Side-chain replacements in a minibinder against an archaeal DUF59 protein

A tyrosine set among the acidic side chains of a helix is the most distinctive residue of the site examined here. The target was a DUF59 domain-containing protein from a Candidatus Bathyarchaeota archaeon, possibly represented by a single domain, and the binder was a helical minibinder of 90 residues. Nothing was measured experimentally; all structures and binding effects were computational predictions.

Target sequence: MNLNLKEIIEEAVKIYNRFRSPEAVAKLIEVSANQFTVEFKGPFCRSCGVYDYFEDLIYEAKSLVSSLNIEVTKVKESDESFIVTYKVLS

Starting binder sequence: SPEELREKLEILAREIEISKMRIERVAKKRGLAREVAEALEELMRRAEENPEDLEELLDTLRELREVGKSVGMKEGSLKRFDRVIERIRQ

Co-folded model of the target and the binder:
Amino acid sequence: MNLNLKEIIEEAVKIYNRFRSPEAVAKLIEVSANQFTVEFKGPFCRSCGVYDYFEDLIYEAKSLVSSLNIEVTKVKESDESFIVTYKVLS
Amino acid sequence: SPEELREKLEILAREIEISKMRIERVAKKRGLAREVAEALEELMRRAEENPEDLEELLDTLRELREVGKSVGMKEGSLKRFDRVIERIRQ
Repeated sequence: MNLNLKEIIEEAVKIYNRFRSPEAVAKLIEVSANQFTVEFKGPFCRSCGVYDYFEDLIYEAKSLVSSLNIEVTKVKESDESFIVTYKVLS
Repeated sequence: SPEELREKLEILAREIEISKMRIERVAKKRGLAREVAEALEELMRRAEENPEDLEELLDTLRELREVGKSVGMKEGSLKRFDRVIERIRQ
């Protein structure tokens, strides 16, 4: 593993926001050894299929490092946002 | 406008890549990866060969929707294709 997780997710969030803003905007909140937490805000919160927006970040990360195995483990809805926890399995 | 067209092409290209990865994940989970591999390869090739052809990229995304449907993508995920297509056509 030649890149650290924080660097990979920071770049993935940057790409995510380039293509998904203003519909959905991601903000990296916390990164640990095998887990990270992202806040999502935007009009998408009031549409169907919100999980696709959370999974899009996984696909952005995999586009940078194809061997990554990331799953959504927790979704917490708050006022006009979602706080989403991801676990890195590989 | 030229700027508007370029933005639309970039959005489509990214959505095509993300959609391919999402379809591959669903297909693998259902044991259908081999059944869709050739179709996905052909669609990605068409997109790569026609990167500035808005209508061809839209058609590619429409065909990706049908591949996704064939492997059992959920309705909410299929509606995402429709939302992106409508956004570009406006």

In the starting model, binder helix 1 laid Ile18, Met21 and Arg22 against that tyrosine, target Tyr59. Binder Glu10, Arg14, Arg22 and Arg25 formed salt bridges with target Arg18, Glu60, Asp56 and Glu55, respectively, while binder Ser77 and Arg80 reached the site from helix 4. Each mutant was made from, and compared with, the best design so far, termed the template.

(1) The first mutant combined E15D and R22K in helix 1. Binder Glu15 had grazed target Arg20, while Arg22 had paired with target Asp56 and rested on Tyr59. With these replacements, affinity was predicted to stay about level, and the template was kept. Asp15 remained marginal, and Lys22 paired with target Asp52 and Asp56 while still meeting Tyr59. Binder Arg80 also gained contact with target Tyr53. Conserving both charges probably preserved the interface.

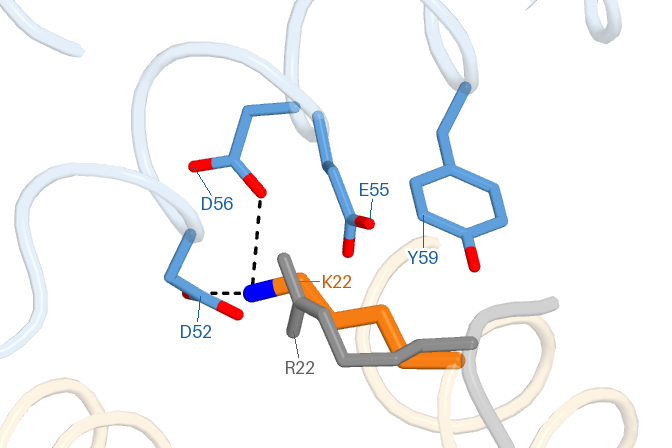
R22K with target Asp52, Glu55, Asp56 and Tyr59; close-ups show the old side chain in gray, the new in orange and target residues in blue. Dashes in these pictures mark polar contacts in a single prediction; only those that persist from model to model count as bonds in the text.

(2) R22E reversed the charge of the binder arginine that met target Asp56 and Tyr59. Per the model, it probably impaired recognition, and it was discarded. The binder could no longer be placed reliably, plausibly because the new carboxylate was repelled by the target's acidic helix.

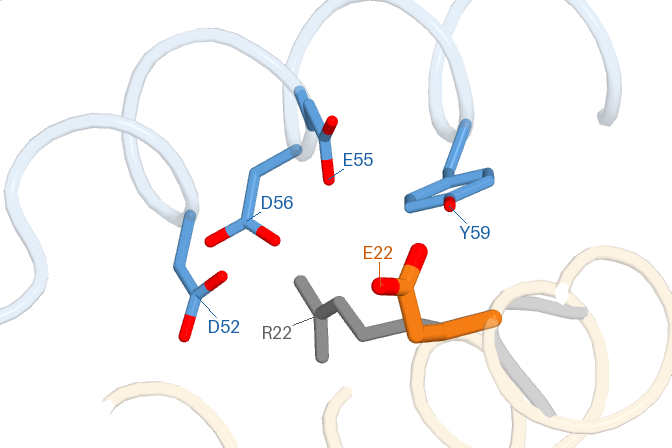
R22E, laid onto the earlier design's pose, with target Asp52, Glu55, Asp56 and Tyr59.

(3) P2E replaced a proline at the start of binder helix 1 that had no lasting contact with the target. Following this replacement, the binder was expected to bind about as tightly as the template, which was retained. Glu2 likewise stayed clear of the target, presumably too distant for its charge to matter.

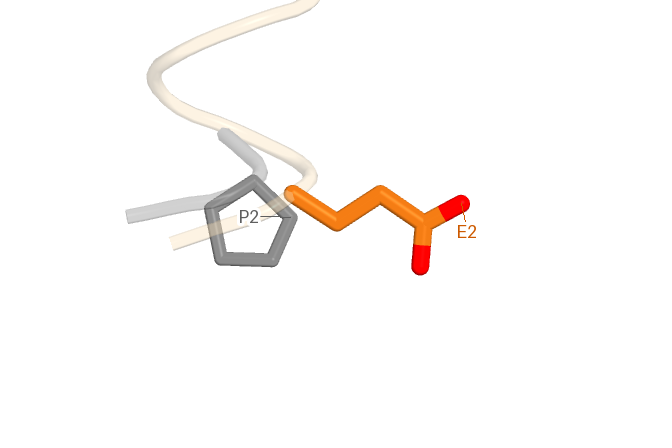
P2E, with no target residue near enough to be drawn.

(4) R14H replaced a helix 1 arginine that had lain against target Phe19, formed a salt bridge with Glu60 and hydrogen-bonded to Ser63. In predicted binding, the mutant was far superior, and it became the template. His14 nestled against target Phe19 and Glu60 and hydrogen-bonded to the latter. Elsewhere, binder Glu15 gained a salt bridge with target Arg20, and binder Arg80 met target Tyr53. The compact imidazole ring may have suited a spot offering both an aromatic neighbour and a hydrogen-bond acceptor.

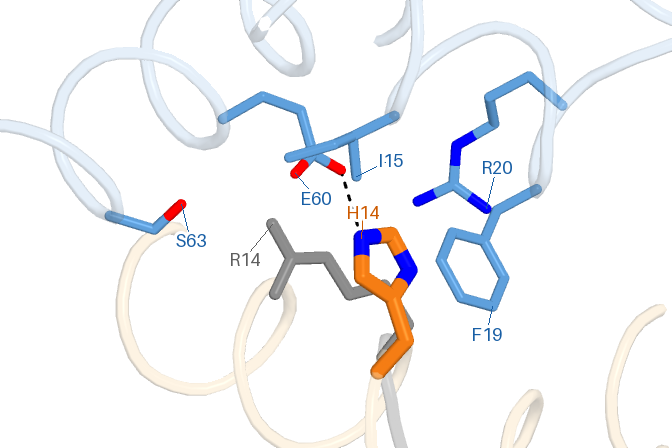
R14H with target Ile15, Phe19, Arg20, Glu60 and Ser63.

(5) M21K and R80W were introduced together. Binder Met21 had rested on target Tyr59; binder Arg80, though near the like-charged target Arg20, had lain against Asp52 and Tyr53 and paired with Asp52 and Asp56. The combination was predicted to be a large setback and was dropped. No dependable pose emerged. Placing a charge against the tyrosine or exchanging salt bridges for a bulky indole could each have been responsible.

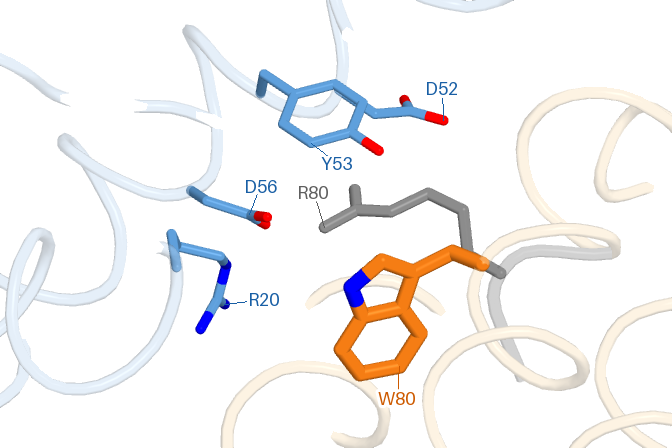
R80W with target Arg20, Asp52, Tyr53 and Asp56.

(6) E15Q and R83D altered binder Glu15, which had paired with target Arg20, and binder Arg83 in helix 4, which had hydrogen-bonded to target Tyr53. With both in place, predicted affinity fell sharply, so the template stood. Neither new residue held a steady contact. Loss of these polar links, or the charge reversal near an acidic surface, may have been the cause, but the replacements were not separated.

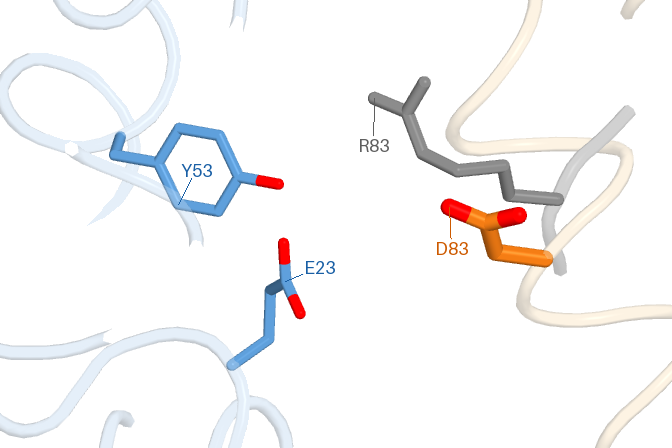
R83D with target Glu23 and Tyr53.

(7) R22K was next made alone. Binder Arg22 had paired with target Asp56 and leaned on Tyr59, close to the positive Arg20. According to the model, the replacement probably weakened recognition, and it was not adopted. Lys22 kept the same partners, but binder Arg80 left target Tyr53, while binder Met21 gained contact with target Ser63 and binder Ser77 a backbone hydrogen bond with target Asp52. These shifts did not clearly explain why lysine fared worse here than alongside E15D in the earlier template.

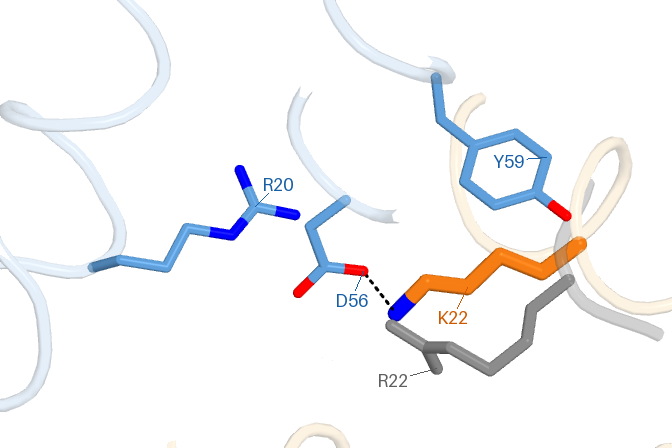
R22K with target Arg20, Asp56 and Tyr59.

(8) E15F and R25E both fell in helix 1. Binder Glu15 had paired with target Arg20, and binder Arg25 had paired with target Glu55 and Glu71 while resting on Tyr59. Following these replacements, the binder was expected to bind more tightly, and both were carried forward. Phe15 had no steady partner and Glu25 only brushed target Tyr59, but binder Arg22 gained a salt bridge with target Glu55 and a hydrogen bond to the Asp52 backbone. Removing Arg25 may have freed that glutamate for Arg22, although neither replacement could be credited alone.

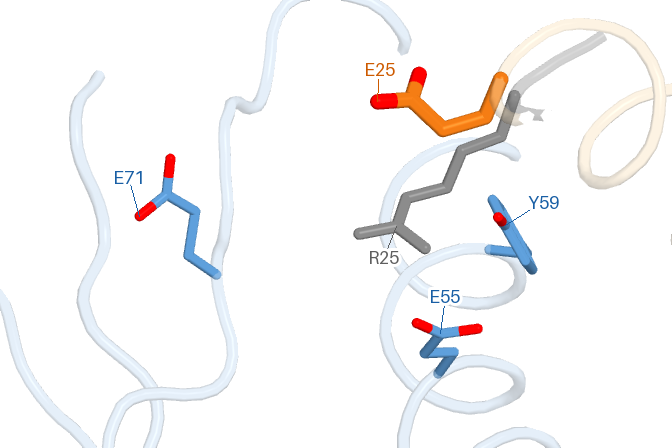
R25E with target Glu55, Tyr59 and Glu71.

(9) I18M replaced the helix 1 isoleucine seated against target Tyr59 and Glu60. In modelled binding, the mutant was inferior to the template and was set aside. Met18 touched the same residues, so the contacts offered no explanation. A branched, less flexible side chain may simply have fitted this surface better.

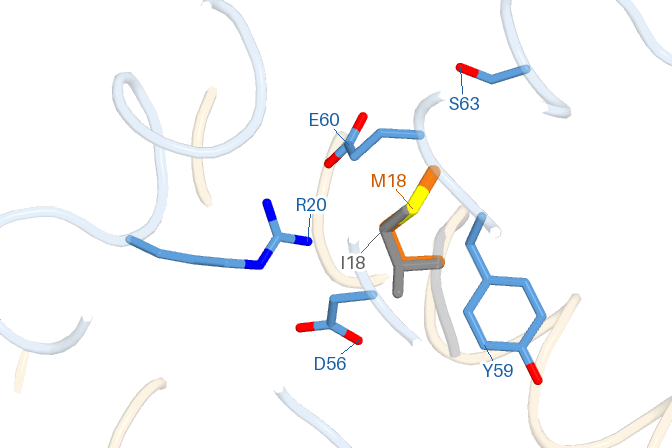
I18M with target Arg20, Asp56, Tyr59, Glu60 and Ser63.

(10) I11A shortened a helix 1 side chain that had only skimmed target Phe19. The prediction marked it as a likely improvement, and it entered the template. Ala11 touched Phe19 just as lightly, leaving the gain unexplained by contacts. Alanine's preference for helices, or reduced crowding at the edge of the interface, may have contributed.

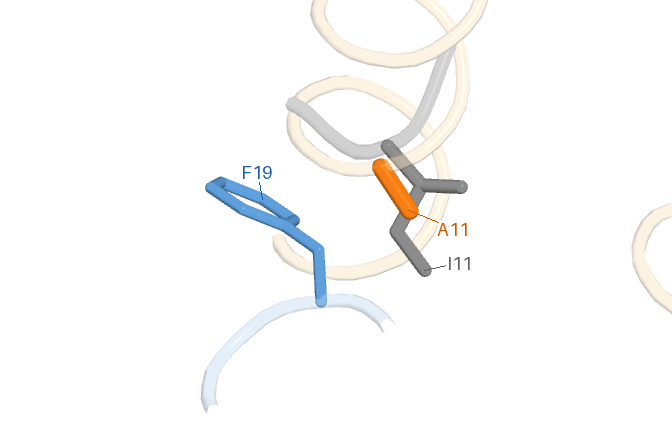
I11A with target Phe19.

(11) H14R and S77R placed arginines in helices 1 and 4. Binder His14 had lain against target Phe19 and Glu60, hydrogen-bonding to the latter, and binder Ser77 had hydrogen-bonded to target Asp52. With this pair, computed affinity decreased greatly, and neither was kept. Arg14 resumed its original contacts, Arg77 pressed against target Asp52 in a salt bridge, and binder Ala11 settled onto target Phe19. Mutant 4 suggested that losing the histidine was costly, though a penalty from S77R could not be excluded.

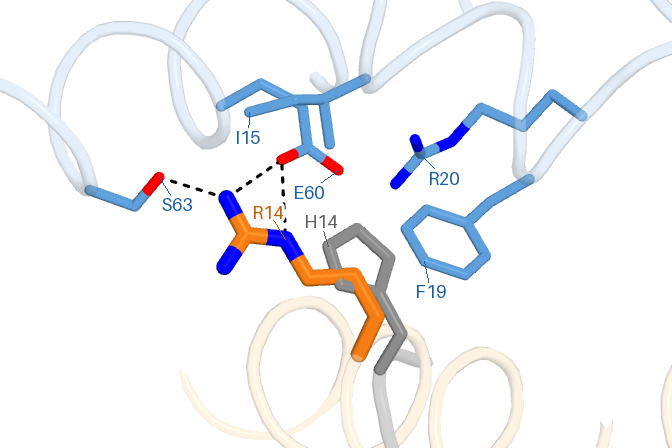
H14R with target Ile15, Phe19, Arg20, Glu60 and Ser63.

(12) R22M replaced a binder arginine that by now paired with target Asp52, Glu55 and Asp56, hydrogen-bonded to the Asp52 backbone, and lay against Asp52 and Tyr59. Per the model, recognition was probably severely impaired, and the template was unchanged. The mutant had no reliable placement. Methionine offered length without charge, suggesting that nonpolar contact alone was insufficient here.

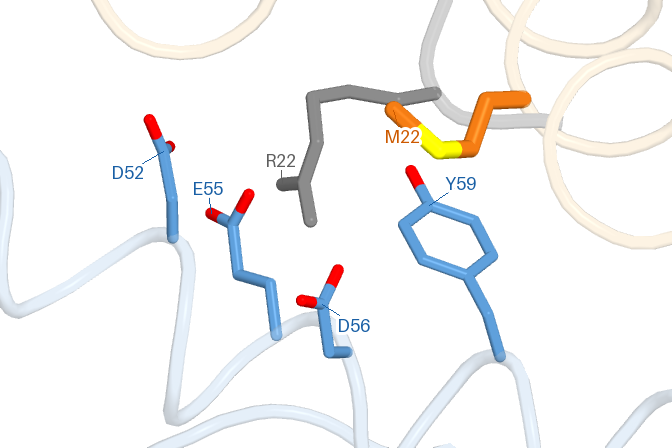
R22M with target Asp52, Glu55, Asp56 and Tyr59.

(13) R22N put a short amide in place of the same arginine, between the target's acidic cluster and Tyr59. Following this replacement, the binder was expected to bind far less tightly, and Arg22 was retained. The pose was again uncertain. Asparagine could donate hydrogen bonds, but presumably lacked the reach and charge to engage the cluster.

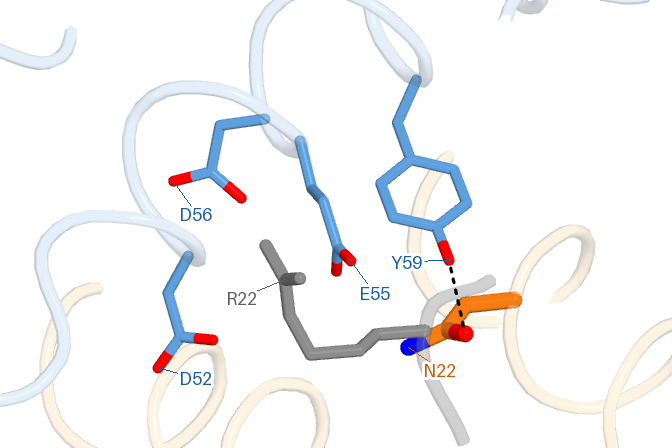
R22N with target Asp52, Glu55, Asp56 and Tyr59.

(14) E25D trimmed a methylene from binder Glu25, which in the current template hydrogen-bonded to target Tyr59. In predicted binding, the mutant was superior, and it became the template. Asp25 kept the hydrogen bond and also lay against the tyrosine. The shorter side chain probably held its carboxylate in place with less loss of flexibility.

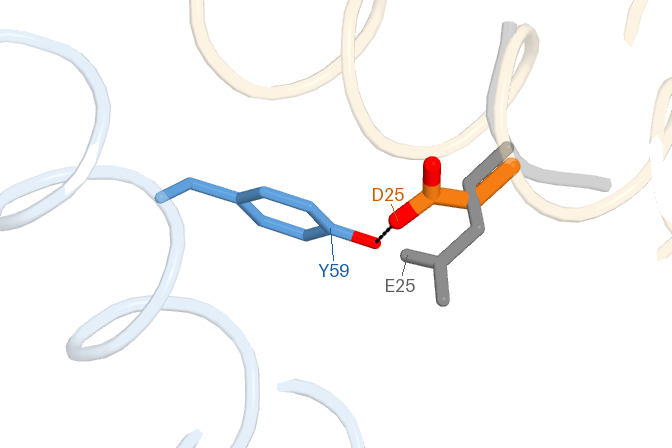
E25D with target Tyr59.

(15) A37K added a positive charge to binder helix 2, where Ala37 had made no persistent contact with the target. It was predicted to make little difference and was not carried forward. Lys37 found no partner either, probably because it lay outside the interface, although binder His14 regained close contact with target Glu60.

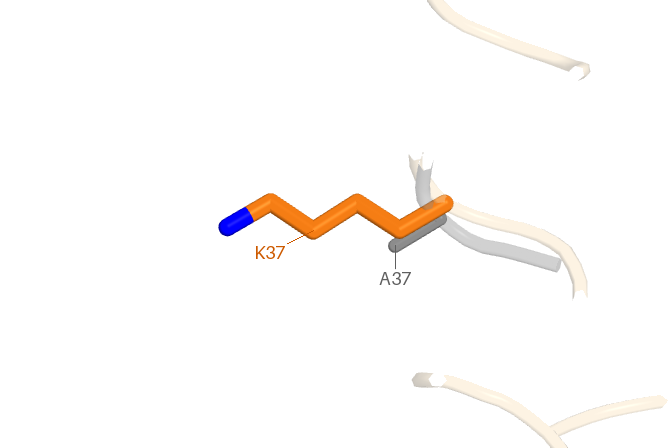
A37K, with no target residue near enough to be drawn.

(16) H14Y enlarged the ring of binder His14, which had rested on target Phe19 and hydrogen-bonded to Glu60. With tyrosine here, predicted affinity dropped steeply, and the template stood. Tyr14 lay against target Ile15 and Phe19 but lost the hydrogen bond; the pose shifted, and binder Arg80 came against target Asp52. Aromatic character alone therefore seemed insufficient, and histidine's size and bonding geometry probably mattered.

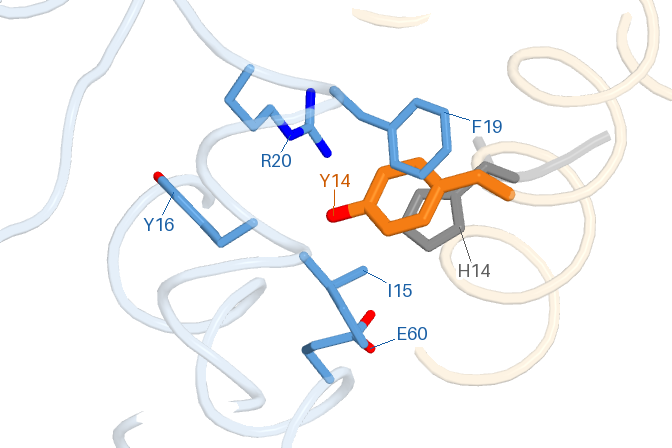
H14Y with target Ile15, Tyr16, Phe19, Arg20 and Glu60.

(17) E42R reversed a charge in binder helix 2, where Glu42 had no stable partner on the target. Per the model, it probably left recognition intact, and the template was kept. Arg42 also made no lasting contact, consistent with this position lying away from the binding face.

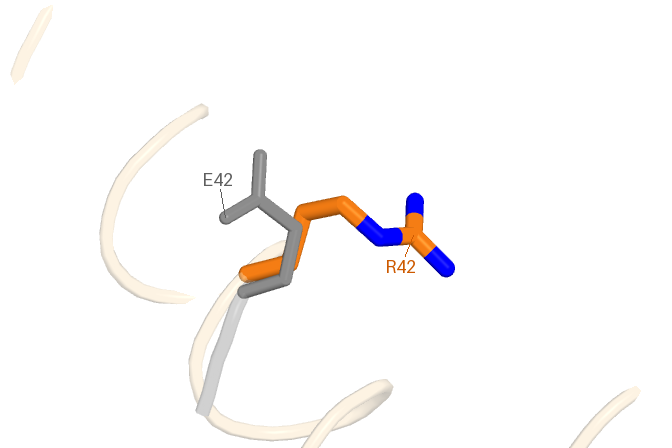
E42R, with no target residue near enough to be drawn.

The best design overall was mutant 14, which differed from the start by I11A, R14H, E15F and R25D. It was predicted to bind far better than the starting design, and its interface was modelled with confidence.

Final binder sequence: SPEELREKLEALAHFIEISKMRIEDVAKKRGLAREVAEALEELMRRAEENPEDLEELLDTLRELREVGKSVGMKEGSLKRFDRVIERIRQ

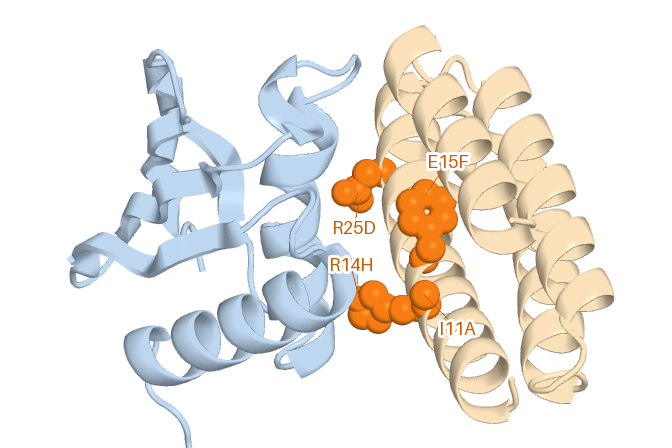
The final complex, with the target in pale blue, the binder in pale orange and side chains that differ from the start as orange spheres.

The predictions favored a binder anchored by arginine at position 22, long and positive enough to engage target Asp52, Glu55 and Asp56 beside Tyr59, and by histidine at position 14, between target Phe19 and Glu60. Around target Tyr59, they preferred isoleucine to methionine at binder position 18 and aspartate to glutamate at 25; a small alanine was preferred at 11. Binder Met21, Ser77, Arg80 and Arg83 met target Tyr59, Asp52, Asp56 and Tyr53, respectively, and appeared worth keeping, although each was replaced only in combination. The separate contributions of binder Phe15 and of Glu10, which paired with target Arg18, were not tested.

The predictions argued against neutral or acidic residues at binder position 22, where even lysine was an unreliable substitute, and against arginine or tyrosine at 14. Charge changes away from the interface achieved little. Overall, they favored a well-placed arginine among compact, closely fitting neighbours over simply accumulating salt bridges.